The binder covers a largely nonpolar face of the C-terminal helix of interleukin-3 from the African elephant, Loxodonta africana, along with a neighboring patch rich in arginine and lysine.

The target sequence is: MSSLPTLHLLLLLLSLELQAPKAQGMPVTAPQHYSVMINEIKEILQKSPPLNSATPSDTEKTILRDRASLKPNLDAFLKATENFKEKGGSSISKNLRKFHPCLPKAKPQTASIVIQNDWEDFRGKLYPYLETLKAFLMIKSVWFS

The starting design, a 63-residue minibinder with three helices, is: MKFTEEEIEELEEELSDFFTDKEVEEFKREMKSKGRTIVYLKILAIISAFNYYFGGRNGRRRR

Predicted starting complex, target first:
């Protein structure tokens, strides 16, 4: 007997129960604020032409989707923004830094994404990372509503 | 019907993989103040959601 339908039901029930606005006891970064900060980054990325690269690879996608790698990957993206100041890297960095205290400490030897000094590579990897980050933070917010 | 200190410590270790130290302290406060069944179901649901979404992409139980 598979546990997949049970997990979907639990996730749906929990999401519905905890969609109400949260109390004031939470840190300054609420779920709604995460979405705004992520959307601001996406708007900066969208000023360039649509992506048509094969990046990221399947191996890279696995790292970008890995919950355990969320913090090391954030550090990699933060470092990479230093190379893209003309593309809005400082604004991207400002918003990304706000997520750092929200992420659990990584275990030693946790893989992190490698980002080449290429705007298309950076964009292509940051988009799926942001979706993973958004999902992680939304699941966490369920407890604190 | 409250969690014992031993139960809190066991759940704390499980929660630390997903939550910051500050968030774990908030869980511990709720474990001490609310009904055991409701809190336990919420913790199971949250950990299950994390494992399903993040741990279920390929061969999760056997990696």

Every structure and change in binding described here is computed, not measured. Each round mutates the template, meaning the best binder so far, and its mutations carry forward only if they improve on it.

## Round 1: F27L and A45L

Binder Phe27 rests on target Trp143, while Ala45 grazes target Leu14. Is there reason to worry that F27L and A45L will wreck binding?

No, predicted binding is about the same, and the template stays. Leu27 keeps target Trp143 and adds Phe144, while Leu45 meets target Leu11. The added nonpolar contact brings no evident benefit.

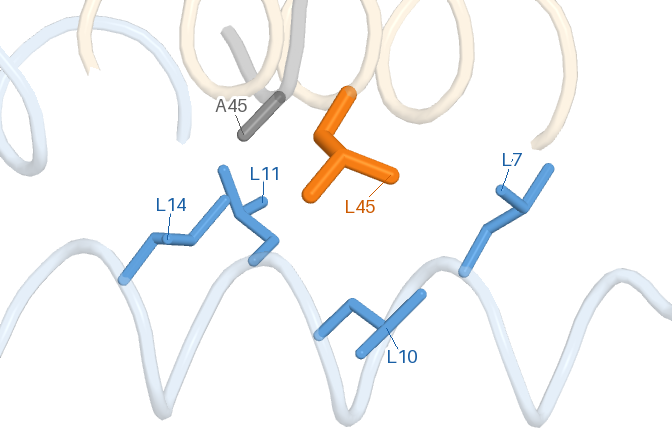
A45L is shown near target Leu11 and Leu14, with the old side chain gray, the new one orange and target residues blue. Here and below, any dashes link polar atoms that lie close in one sampled model; some don't hold up in repeat predictions, and the text doesn't count them.

## Round 2: F18Y and F27M

Binder Phe18 lies against target Arg67, and Phe27 against target Trp143. Do F18Y and F27M weaken binding?

No, they are predicted to strengthen it, and both enter the template. The binder shifts, but each residue keeps its partner. Tyrosine may suit the polar arginine, or flexible methionine may fit the tryptophan better, though neither mutation is tested alone.

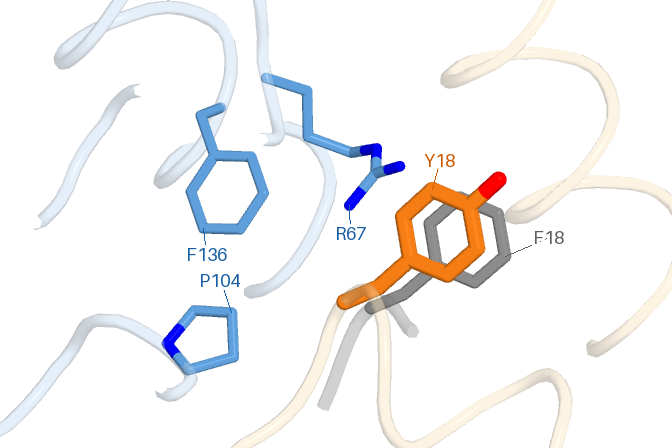
F18Y is shown with target Arg67, Pro104 and Phe136.

## Round 3: S16G and F50R

Binder Ser16 brushes target Pro104, and Phe50 sits against target Phe136, Ile139 and Lys140. Are S16G and F50R together affinity-enhancing, affinity-reducing or neutral?

They are predicted to reduce affinity and are dropped. No reliable bound arrangement emerges. Arginine plausibly fits poorly on a nonpolar patch beside a lysine, and glycine may loosen the binder's first helix.

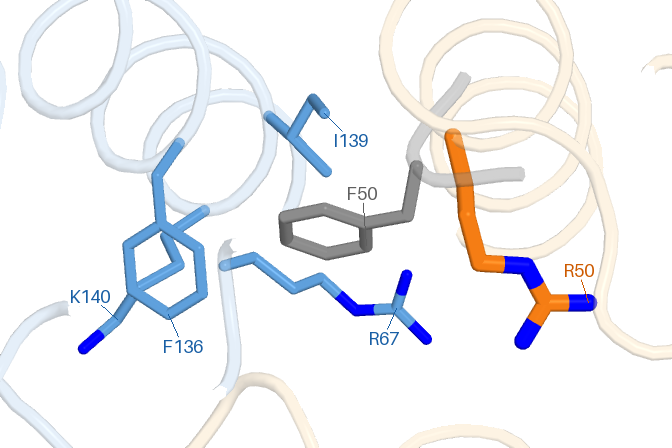
F50R is shown with target Phe136, Ile139 and Lys140.

## Round 4: A49M and F50M

Binder Ala49 touches target Ile139, and Phe50 covers target Phe136, Ile139 and Lys140. Should A49M and F50M raise fears for binding?

No, they are expected to enhance it, and both are kept. The methionines retain those partners, perhaps molding to them more closely. As the binder shifts, Tyr18 and Lys42 gain hydrogen bonds involving backbone atoms with target Lys140 and Ser145, respectively, while Phe19 leaves target Phe144.

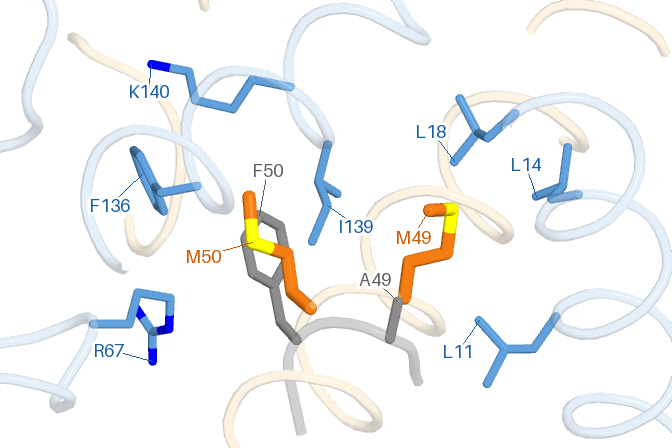
A49M and F50M are shown with target Phe136, Ile139 and Lys140.

## Round 5: D17Y and E30A

Binder Asp17 makes a backbone hydrogen bond with target Arg67, and Glu30 leans on target Trp143. Do D17Y and E30A weaken binding?

No, modelled binding looks unaffected, and neither is adopted. Both contacts persist, and Tyr17 also lies along target Lys105, Ala106 and Lys107. The binder moves and loses the hydrogen bonds gained in round 4, which may offset the new packing.

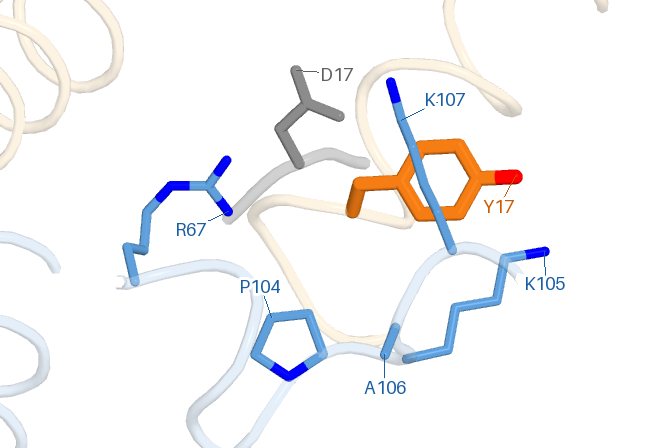
D17Y is shown with target Arg67, Lys105, Ala106 and Lys107.

## Round 6: E30V and G35N

Binder Glu30 contacts target Trp143, while Gly35, in a binder loop, has no lasting target partner. Do E30V and G35N raise affinity, lower it or leave it alone?

They raise predicted affinity and join the template. Val30 stays on target Trp143, Asn35 remains free of the target, and the repositioned binder picks up target Leu4 and Leu18. Nonpolar valine may suit the tryptophan ring better than glutamate, though the loop change could also contribute.

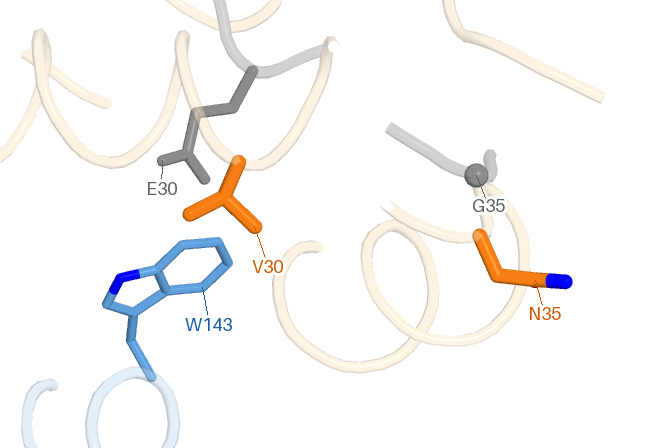
E30V and G35N are shown with target Trp143.

## Round 7: E23A and I46F

Binder Glu23 forms a salt bridge with target Lys140 and touches Phe144, while Ile46 nestles against target Val142 and Trp143. Are E23A and I46F cause for concern?

Yes, binding is predicted to worsen greatly, so the template stands. The complex cannot be modelled with confidence. Alanine cannot form the salt bridge, and phenylalanine may crowd the tryptophan, so either could be responsible.

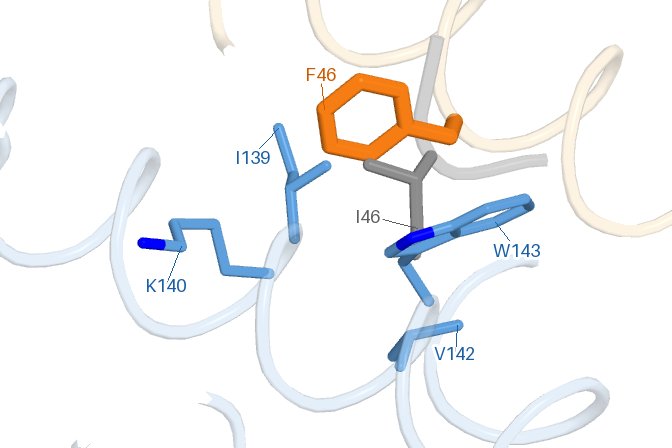
I46F is shown with target Val142 and Trp143.

## Round 8: K42Y and R60K

Binder Lys42 touches target Leu18 and Trp143 and hydrogen-bonds to the target backbone at Trp143 and Ser145. Binder Arg60 just reaches target Asp66. Do K42Y and R60K weaken binding?

Yes, predicted binding falls sharply, and both are discarded. Tyr42 packs more widely, including against target Leu11 and Leu14, and bonds to the backbone of target Val142 instead. Binder Lys60 has no stable partner. The broader packing may be a poor substitute for lysine's charged grip on the end of the target chain.

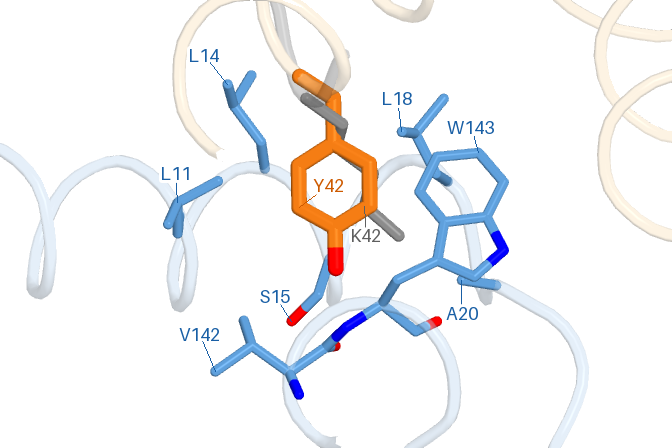
K42Y is shown with target Leu11, Leu14, Val142 and Trp143, with the old binder overlaid on the new pose.

## Round 9: Y18F and I46V

Binder Tyr18 contacts target Arg67 and Phe136 and makes a backbone hydrogen bond with Lys140. Binder Ile46 meets target Val142 and Trp143. Are Y18F and I46V enhancing, reducing or neutral for affinity?

They are computed to be roughly neutral and are not retained. Both residues keep their packing partners, although that hydrogen bond and the salt bridge from binder Asp17 to target Lys107 disappear. Modest trimming seems tolerable here.

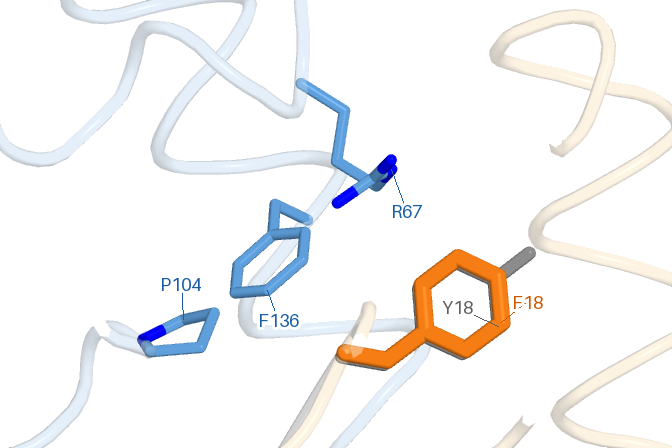
Y18F is shown with target Arg67, Pro104 and Phe136.

## Round 10: E23D, V30I and M50E

Binder Glu23 pairs with target Lys140, Val30 touches target Trp143, and Met50 covers target Phe136 and Ile139. Might E23D, V30I and M50E spoil binding?

Yes, a large loss is predicted, and the template is unchanged. Asp23 preserves the salt bridge, Ile30 moves to target Phe144, and Glu50 leaves the nonpolar patch to pair with target Arg67. Uncovering that patch is a likely cost, consistent with round 3, although neither round isolates position 50.

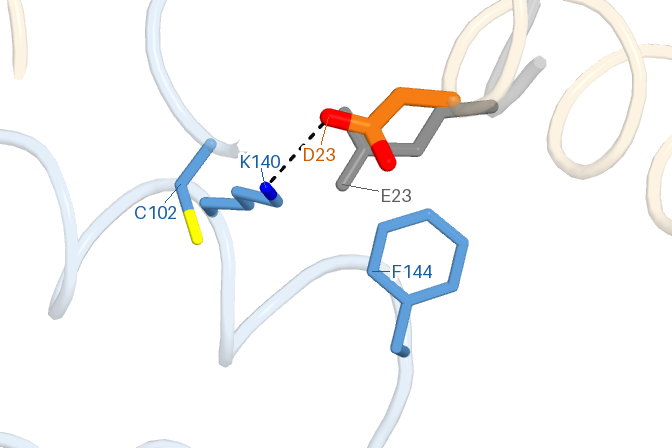
E23D is shown with target Cys102, Lys140 and Phe144.

## Round 11: D17Y and Y18W

Binder Asp17 has a backbone hydrogen bond with target Arg67 and a salt bridge with Lys107. Binder Tyr18 engages target Arg67, Phe136 and Lys140. Do D17Y and Y18W weaken binding?

Yes, severely in the prediction, and neither survives. Both new residues contact only target Arg67. Because D17Y is tolerated in round 5, suspicion falls on the bulky tryptophan or the adjacent rings, though Asp17 in that earlier template has no salt bridge to lose.

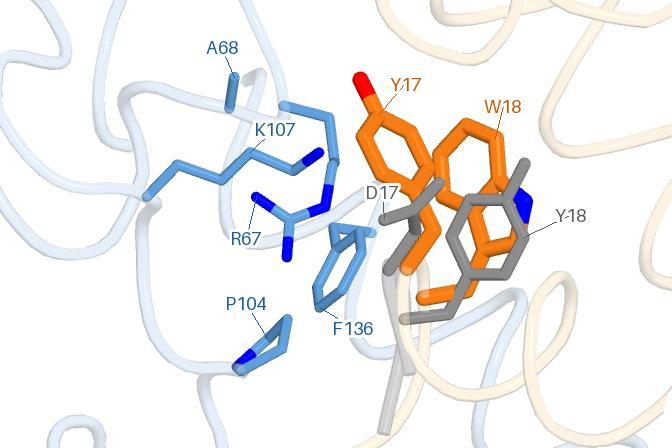
D17Y and Y18W are shown with target Arg67, Lys107 and Phe136.

## Round 12: D17L and F54M

Binder Asp17 links to target Arg67 and Lys107, while Phe54 sits among target Arg67, Thr132 and Phe136. Do D17L and F54M count as enhancing, reducing or neutral?

They strongly reduce predicted affinity and are set aside. Leu17 keeps the backbone bond but touches target Lys107 without a salt bridge. Met54 retains the ring's partners and adds target Leu70. Losing the charge pair or the flat aromatic surface may outweigh that addition.

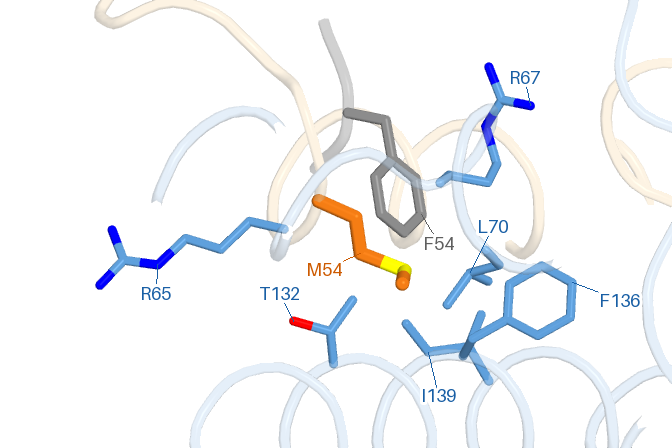
F54M is shown with target Arg67, Leu70, Thr132 and Phe136.

## Round 13: Y18F and M49L

Binder Tyr18 meets target Arg67, Phe136 and Lys140, and Met49 spans target Leu11 and Ile139. Do Y18F and M49L put binding at risk?

No, they seem to leave predicted binding alone, and the template remains. Phe18 holds only target Arg67, while Leu49 keeps target Ile139 and trades Leu11 for Leu10 and Leu13. As in round 9, the tyrosine hydroxyl appears dispensable.

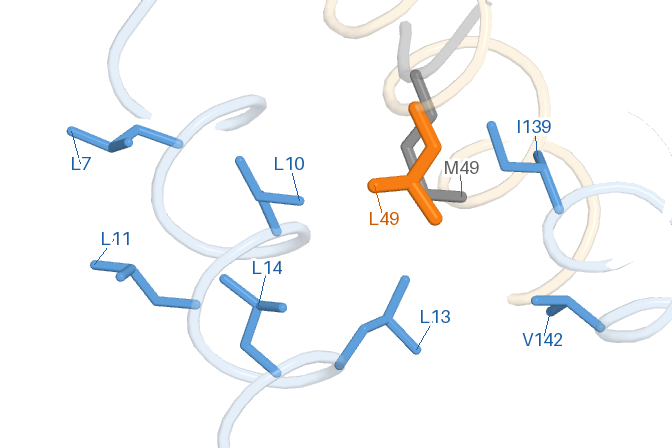
M49L is shown with target Leu10, Leu11, Leu13 and Ile139.

## Round 14: T37S, L44S and I47L

Thr37, Leu44 and Ile47, in the binder's third helix, make no persistent contact with the target. Do T37S, L44S and I47L weaken binding?

No, they strengthen it in the model, and all three pass into the template. The new residues also stay off the target, and the binder shifts, releasing target Leu4, Leu11 and Leu18. The contacts do not explain the gain.

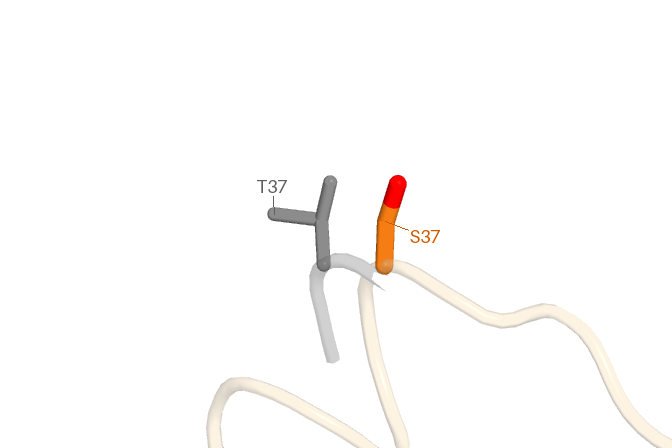
T37S is shown with no target residue close enough to draw.

## Round 15: F3L and S44E

Neither Phe3, near the binder's N-terminus, nor Ser44, in its third helix, steadily touches the target. Would F3L and S44E increase, decrease or preserve affinity?

They decrease computed affinity steeply and are rejected. Neither new residue engages the target, yet the binder moves, and its Phe19 and Val39 lose target Trp143. An indirect effect on the binder's fold is possible.

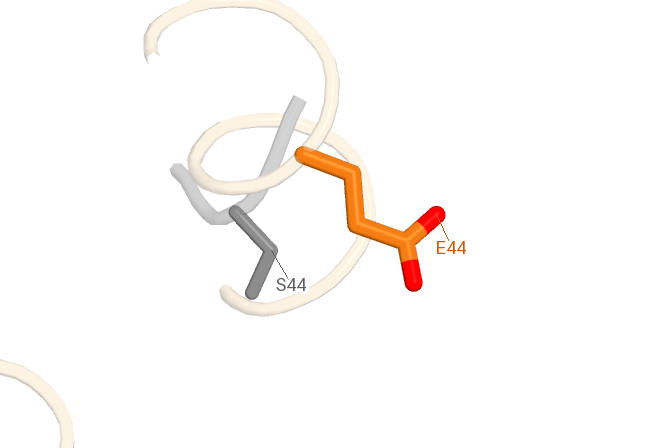
S44E is shown without target residues, as none lies nearby.

## Round 16: D21E and F54W

Binder Asp21 skims target Lys105, and Phe54 rests on target Arg67, Thr132 and Phe136. Should one worry about D21E and F54W?

Yes, binding is predicted to worsen, and both are left out. Glu21 has no steady partner. Trp54 adds target Ala135 and Ile139 and a hydrogen bond to the backbone of target Arg65. These contacts leave the decline unexplained, though the larger ring may fit less comfortably.

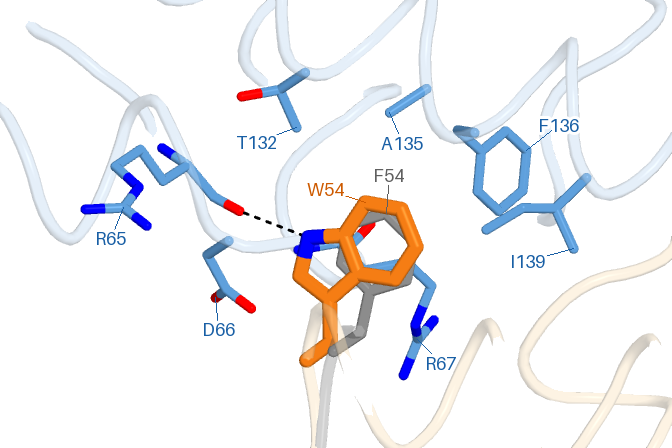
F54W is shown with target Arg65, Arg67, Thr132 and Phe136.

## What the target favors

The best design comes from round 14 and carries F18Y, F27M, E30V, G35N, T37S, L44S, I47L, A49M and F50M. Its interface is confidently modelled, and it is predicted to bind far better than the starting design.

Its sequence is: MKFTEEEIEELEEELSDYFTDKEVEEMKRVMKSKNRSIVYLKISAILSMMNYYFGGRNGRRRR

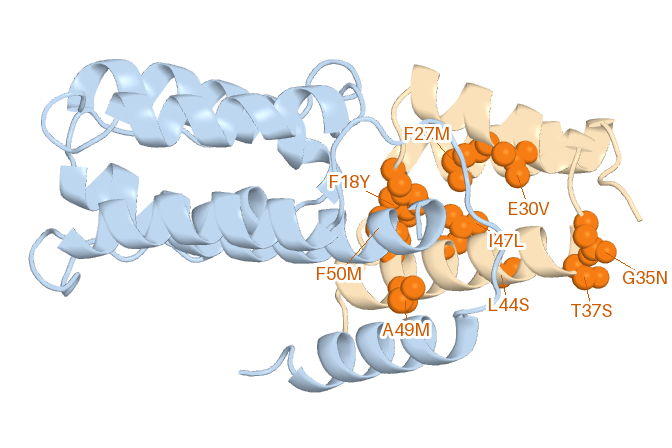
The final complex is shown with the target pale blue, the binder pale orange and the mutated side chains as orange spheres.

The predictions favor nonpolar cover for the target's C-terminal helix. Binder Phe19, Met27, Val30, Val39, Ile43 and Ile46 surround target Trp143. Methionine or leucine at binder position 49 and methionine at 50 suit the patch around target Ile139. Against target Arg67, the preference is for tyrosine or phenylalanine at 18 and phenylalanine at 54.

Around this core, the favored designs keep charged anchors: binder Asp17 near target Lys107, Glu23 against target Lys140, and Lys42 at the target's terminal backbone.

Because mutations always come in groups, the cautions are inferences. The predictions argue against a charge at binder position 50, tryptophan at 18 or 54, an aromatic ring at 42 or 46, and removing the acid at 23. Extra contacts alone do not ensure better predicted binding, and mutations away from the interface can move it in either direction.